Editing an antibody Fv against an archaeal DUF4872 domain-containing protein

The target was an archaeal DUF4872 domain-containing protein, or possibly one domain of it: MPTKMLKNAASNLLRSVPPQNAFYFYRAMGAPTGAAARNLPDFLGIINTIDITSLQFHLGRGDFENWVKMLGDNTLAKQLAGLKDKQLRGEQLRSELVDAVKARLTTLQKTSP

The starting binder was an antibody Fv: VH: QVQLQESGPGLVKPSETLSLTCTVSGFSVGDDDWHWVRQAPGKGLEWLGVIKFTGRTEYNTPFTSRLTISVDTSKNQFSLKLSSVTAADTAVYYCAREYRNAFDHWGQGTLVTVSS VL: EIVLTQSPDFQSVTPKEKVTITCRASQSVYTLLHWYQQKPDQSPKLLIKHATLLESGIPSRFSGSGSGTDFTLTINSLEAEDAATYYCQQTLETPWTFGQGTKLEIK

The site was almost entirely helical, comprising target residues from Pro41 to Thr49 and from Glu91 to Lys110, with Leu88 in a loop. It combined charged side chains, such as Glu91, Asp99 and Lys102, with nonpolar ones, such as Pro41, Leu44 and Leu105. Target residues are written without a prefix, while H: and L: mark the binder's heavy and light chains, each numbered sequentially. All structures and binding effects described here, however plausible, were computed and not measured.

Trial 1 changed H:Arg100 to Thr and L:Leu92 to Val, and predicted binding was much weaker. From CDR-H3, the arginine had formed a salt bridge with Glu91, hydrogen-bonded to the Thr49 backbone and lain against Arg94 despite their like charges. The leucine, in CDR-L3, had rested on Lys102. The variant could not be placed reliably on the target, and this trial alone could not separate the two edits.

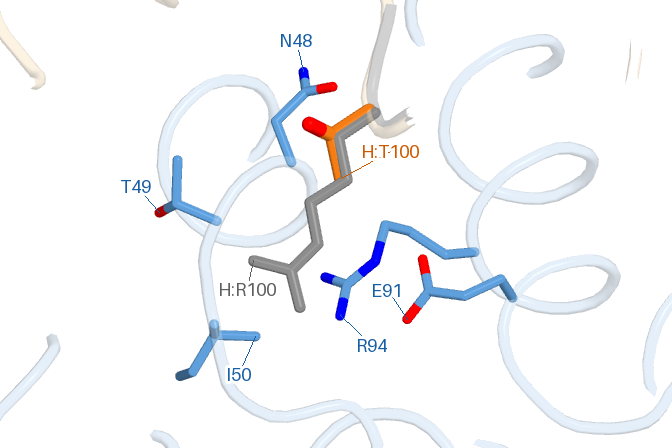
H:Arg100 to Thr is overlaid on the earlier pose near Thr49, Glu91 and Arg94, with the old side chain gray, the new one orange and target residues blue. Throughout, dashed lines are the polar contacts of just the one model drawn; some don't hold up in repeat predictions, and the text doesn't count them.

In trial 2, H:Arg100 to Gly was strongly disfavored by the calculation. No dependable pose emerged. Glycine has no side chain to reach Glu91 or Thr49, and it may also have made the loop more flexible.

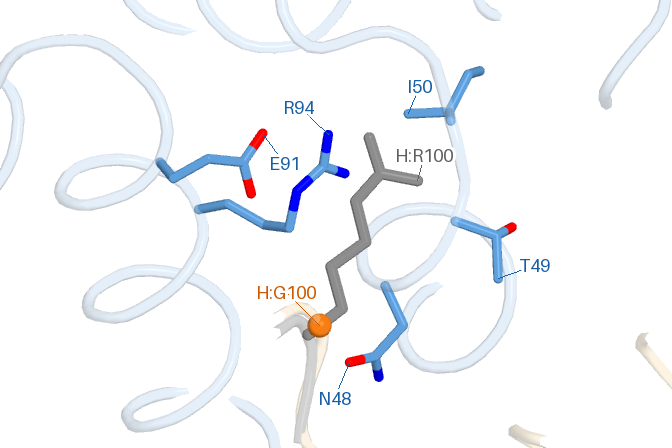
H:Arg100 to Gly is shown on the earlier pose beside Thr49, Glu91 and Arg94.

Trial 3, H:Lys52 to His, had a large negative predicted effect. This CDR-H2 lysine had made a salt bridge with Asp99. Histidine is shorter and mostly uncharged at neutral pH, so it probably could not sustain that pairing, although the variant's placement was too uncertain to confirm this.

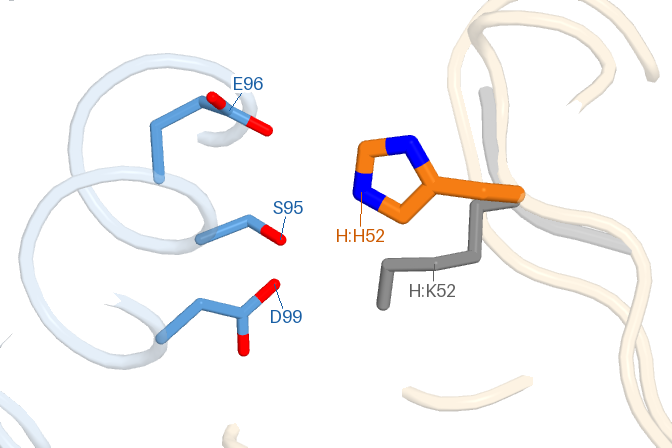
H:Lys52 to His is overlaid on the earlier pose near Ser95, Glu96 and Asp99.

Trial 4 changed H:Arg100 to Thr alone, and the modelled interaction became much weaker, again without a reliable pose. One edit from trial 1 was therefore enough to cause a large loss, while the effect of L:Leu92 to Val remained unknown. Threonine can form hydrogen bonds, but it lacks the length and charge that had linked arginine to Glu91.

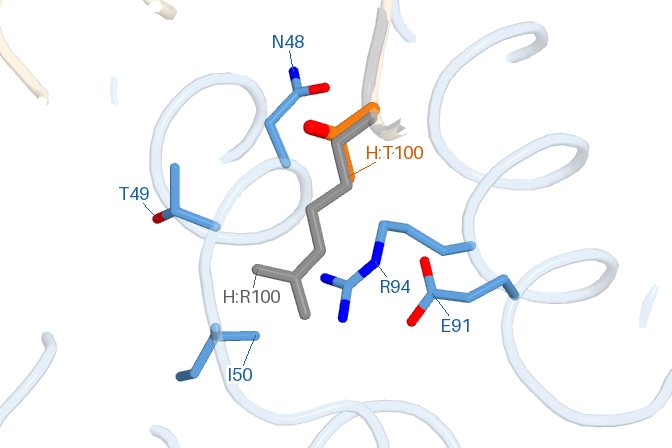
H:Arg100 to Thr appears on the earlier pose with Thr49, Glu91 and Arg94.

Changing L:Tyr30 to Gln in trial 5 was computed to be highly unfavorable. The CDR-L1 tyrosine had packed against Pro41 and Leu105 while hydrogen-bonding to Gln109. The new complex was poorly defined, but a likely explanation was that glutamine offered a polar tip without a broad ring to cover the nonpolar patch.

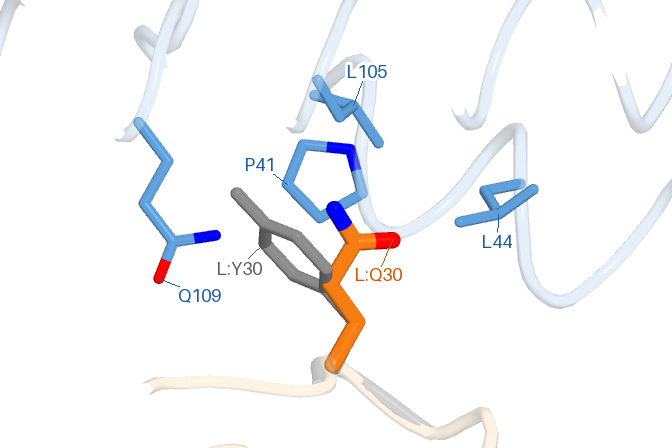
L:Tyr30 to Gln is laid onto the earlier pose near Pro41, Leu105 and Gln109.

Trial 6 combined L:Ser28 to Ala with L:Leu32 to Asn, and predicted binding was far weaker. In CDR-L1, the serine's backbone had hydrogen-bonded to Gln109, and the leucine had contacted Leu44 and Lys102. Alanine retains the same backbone groups, whereas polar asparagine is a poor substitute in nonpolar packing. That made the second edit the likelier cause, but without separate variants or a trustworthy pose it remained an inference.

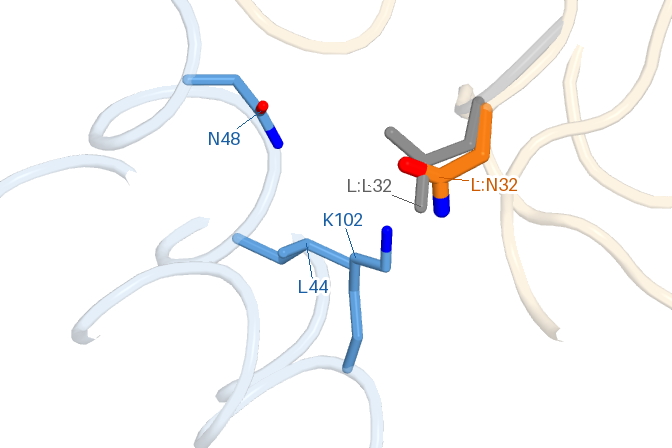
L:Leu32 to Asn is shown on the earlier pose with Leu44, Asn48 and Lys102.

In trial 7, H:Asp31 to Asn made the modelled interaction much weaker. This CDR-H1 aspartate had only grazed Gln92, yet its neutral counterpart left the binder without a well-defined position on the target. The contacts did not explain so large a loss.

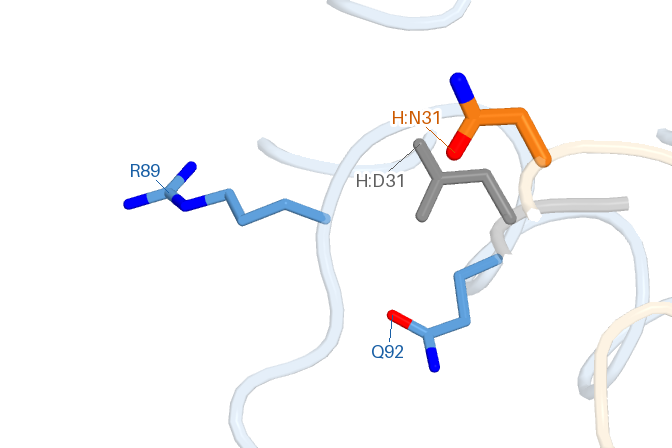
H:Asp31 to Asn is shown near Arg89 and Gln92.

The calculation strongly disfavored H:Arg100 to Ile in trial 8 and gave no reliable complex. Isoleucine supplied nonpolar bulk, but its side chain could neither pair with Glu91 nor donate a hydrogen bond to Thr49. Bulk of this kind was apparently insufficient.

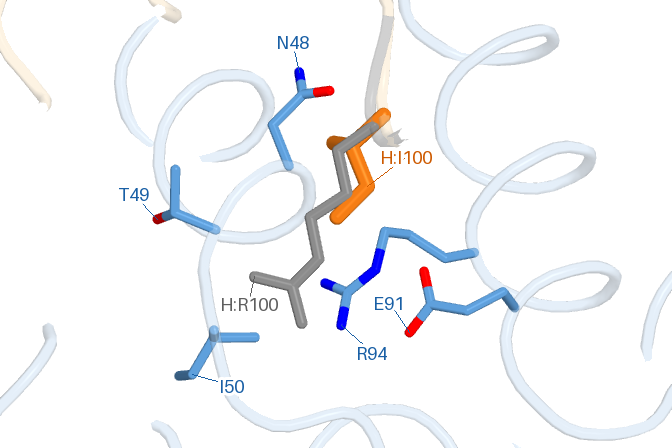
H:Arg100 to Ile is overlaid on the earlier pose beside Thr49, Glu91 and Arg94.

Trial 9, H:Tyr99 to Ile, left predicted binding about the same. The CDR-H3 tyrosine had leaned on Glu91, whereas isoleucine made no consistent target contact. The ring's packing thus seemed to contribute little, in contrast to the neighboring arginine's contacts. The edit was not kept, and the starting sequence remained the working design.

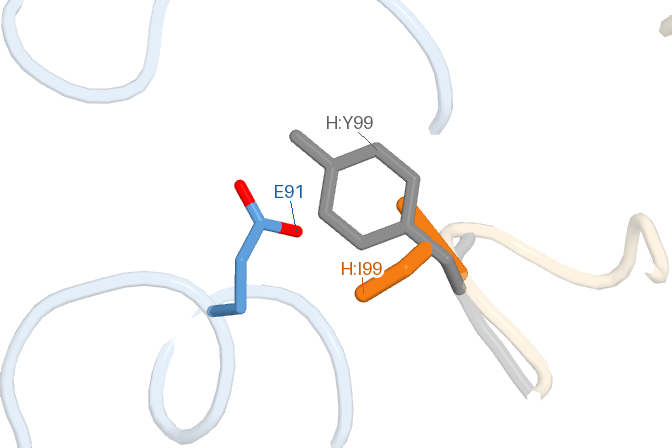
H:Tyr99 to Ile is shown beside Glu91.

Trial 10 paired L:Ser28 to Asn with L:His50 to Glu, and the predicted effect was strongly negative. The serine had bonded to Gln109 through its backbone, and the CDR-L2 histidine had sat against Asn48 and Thr49. Glutamate may have been costly because it replaced a ring with a negative charge beside uncharged partners. The variant's pose was uncertain, however, and neither edit was tested alone.

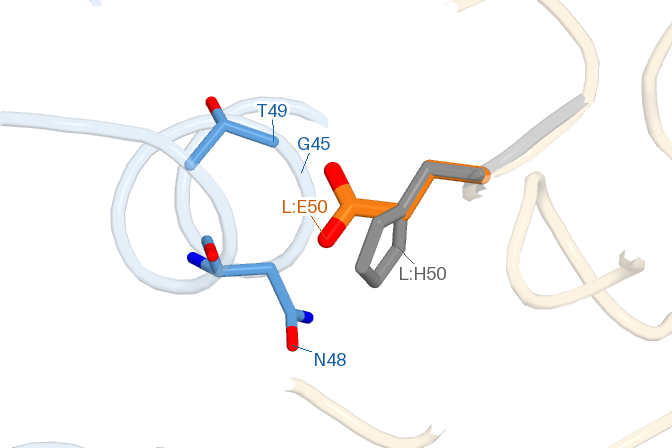
L:His50 to Glu is laid onto the earlier pose near Gly45, Asn48 and Thr49.

Trial 11 combined H:Tyr99 to Phe with L:Ser28 to Gln, and predicted binding was stronger. Phenylalanine kept the packing against Glu91 without the hydroxyl group. L:Gln28 lost the backbone hydrogen bond to Gln109 and made no persistent contact in its place. These contacts did not account for the gain, and neither edit could be credited separately. Both entered the working design.

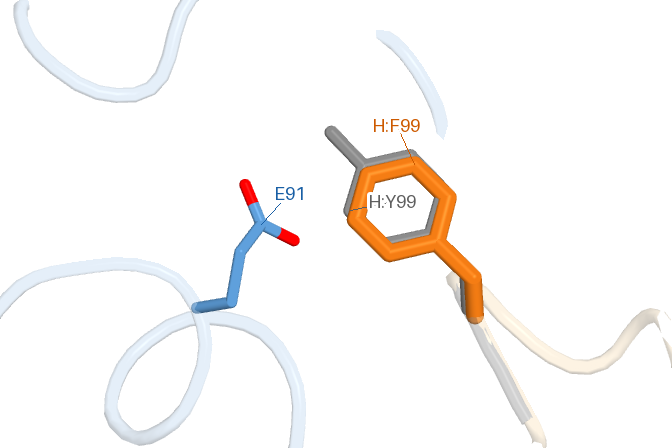
H:Tyr99 to Phe is shown beside Glu91.

In trial 12, H:Phe53 to Tyr was computed to be favorable. The CDR-H2 ring still lay against Gln92 and Glu96, and the residue now also hydrogen-bonded to Glu96. A hydroxyl is a good donor to a carboxylate, so the gain plausibly came from adding a polar bond while preserving the packing. Elsewhere, L:Gln28 settled against Gln109, which may also have helped. The edit was carried forward.

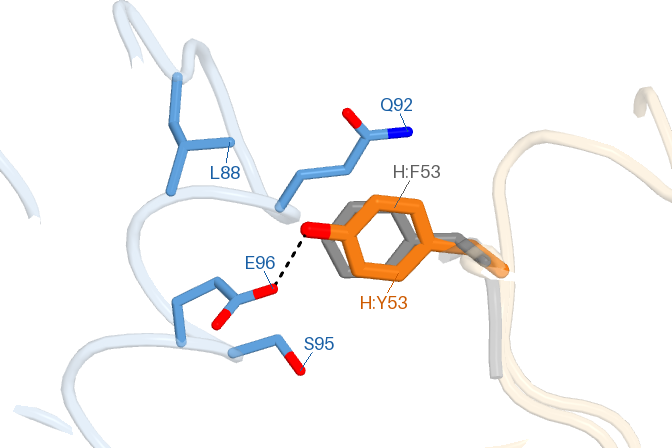
H:Phe53 to Tyr is shown with Leu88, Gln92, Ser95 and Glu96.

With L:Tyr30 to His in trial 13, the modelled interaction became far weaker. Histidine retained the contact with Pro41 and the hydrogen bond to Gln109, but the smaller ring no longer packed against Leu105. Together with the glutamine variant, this suggested that hydrogen bonding was not enough here and that tyrosine's coverage of the nonpolar patch mattered.

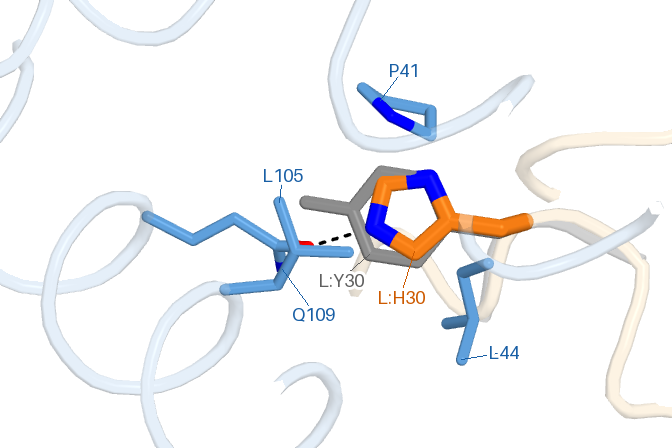
L:Tyr30 to His is shown with Pro41, Leu44, Leu105 and Gln109.

Trial 14, H:Arg100 to Leu, was computed to be very unfavorable. In the working design, arginine had paired with Glu91 and packed against Arg94, whereas the leucine variant had no dependable placement. Like glycine, threonine and isoleucine, leucine removed the like charge beside Arg94, but any relief was apparently outweighed by the loss of arginine's reach and salt bridge.

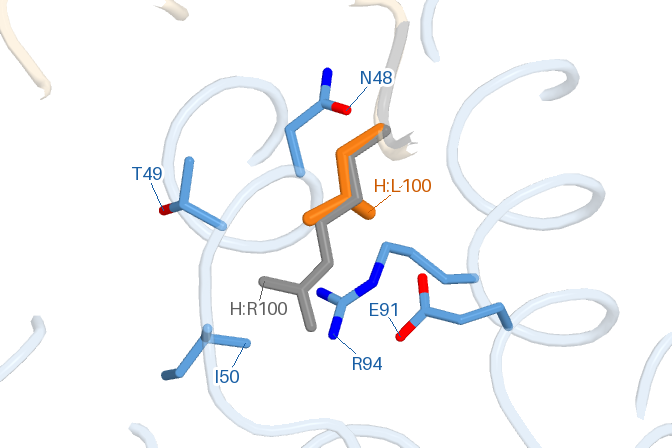
H:Arg100 to Leu appears on the earlier pose near Thr49, Glu91 and Arg94.

Trial 15 changed H:Gly30 to Ile and H:Tyr53 to Phe, and predicted binding was weaker. Glycine and isoleucine alike only brushed Gln92 from CDR-H1. Phenylalanine kept its contacts with Gln92 and Glu96 and added one with Leu88, but lost the hydrogen bond to Glu96. Since this reversed trial 12, the missing hydroxyl was the likely cause, although a contribution from isoleucine could not be excluded. Neither edit was kept.

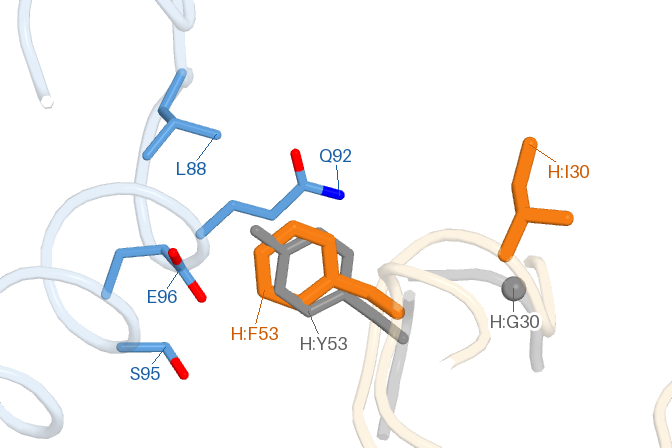
H:Tyr53 to Phe and H:Gly30 to Ile are shown with Leu88, Gln92 and Glu96.

In trial 16, H:Asp33 to His had a positive predicted effect. The CDR-H1 aspartate had scarcely reached Ser95, whereas histidine formed a hydrogen bond with it. The longer side chain probably spanned the gap better, and removing a negative charge near a helix bearing Glu91, Glu96 and Asp99 may have helped too. H:His33 joined the working design.

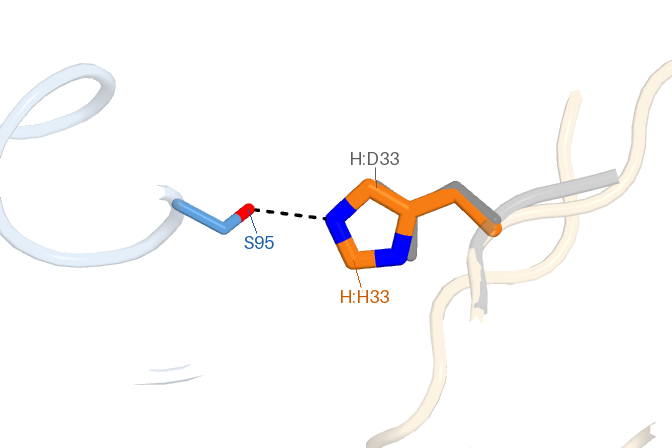
H:Asp33 to His is shown beside Ser95.

Trial 17 paired H:Tyr53 to Asn with L:Thr31 to Leu and was disfavored by the calculation. Asparagine gave up the ring's packing and the hydrogen bond to Glu96, keeping only a glancing contact with Gln92. In CDR-L1, threonine had lightly touched Gly45, and leucine found no lasting partner. The larger contact loss pointed to H:Asn53, though the edits were not separated. Both were discarded.

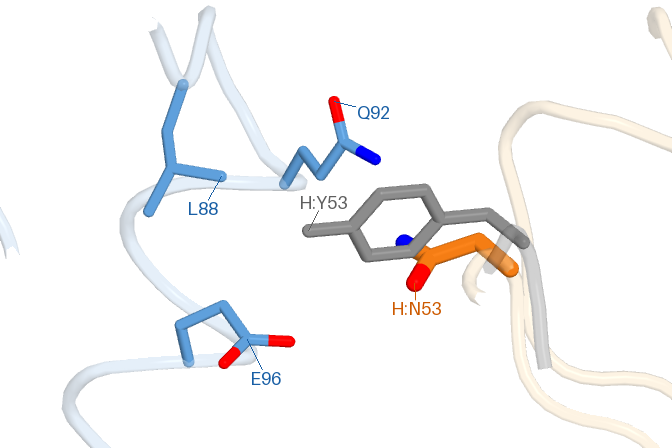
H:Tyr53 to Asn is shown with Leu88, Gln92 and Glu96.

Trial 18, L:Gln27 to Asp, left the modelled interaction essentially unchanged. Both residues made only marginal contact with Gln109, consistent with a tolerant CDR-L1 position at the edge of the interface. The working design kept its glutamine.

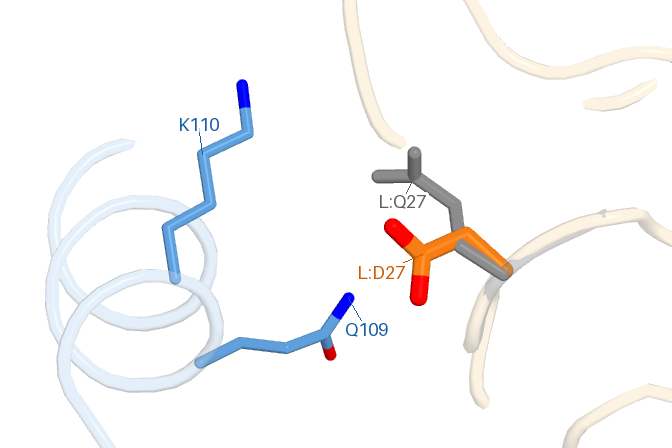
L:Gln27 to Asp is shown near Gln109 and Lys110.

The best design overall came from trial 16 and carried H:Asp33 to His, H:Phe53 to Tyr, H:Tyr99 to Phe and L:Ser28 to Gln. Its predicted binding was much stronger than that of the starting Fv, and its interface was modelled with confidence.

Its sequence was: VH: QVQLQESGPGLVKPSETLSLTCTVSGFSVGDDHWHWVRQAPGKGLEWLGVIKYTGRTEYNTPFTSRLTISVDTSKNQFSLKLSSVTAADTAVYYCAREFRNAFDHWGQGTLVTVSS VL: EIVLTQSPDFQSVTPKEKVTITCRASQQVYTLLHWYQQKPDQSPKLLIKHATLLESGIPSRFSGSGSGTDFTLTINSLEAEDAATYYCQQTLETPWTFGQGTKLEIK

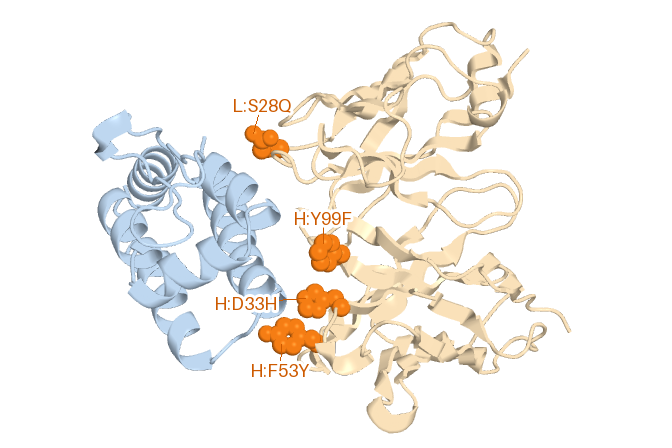
The whole final complex is shown with the target pale blue, the binder pale orange and the side chains that differ from the start as orange spheres.

Against this target, the predictions favored long, positively charged side chains opposite two acidic residues, with H:Arg100 reaching Glu91 and the Thr49 backbone, and H:Lys52 reaching Asp99. They also favored rings that could form hydrogen bonds: H:Tyr53 at Gln92 and Glu96, H:His33 at Ser95, and L:Tyr30 spanning Pro41 and Leu105 while bonding to Gln109. H:Phe99 and L:Gln28 were supported only as a pair.

Around these positions, Lys102 was held by hydrogen bonds from H:Asn101 and the L:Thr91 backbone and by packing from L:Leu32 and L:Leu92, while L:His50 and L:Leu53 covered Thr49. None of these was edited alone, although paired edits argued for caution with a polar residue in place of L:Leu32 or an acid in place of L:His50. The predictions weighed most clearly against shorter, neutral replacements for H:Arg100 or H:Lys52, smaller side chains in place of L:Tyr30, removal of the H:Tyr53 hydroxyl, and asparagine in place of H:Asp31, a residue that mattered despite hardly touching the target.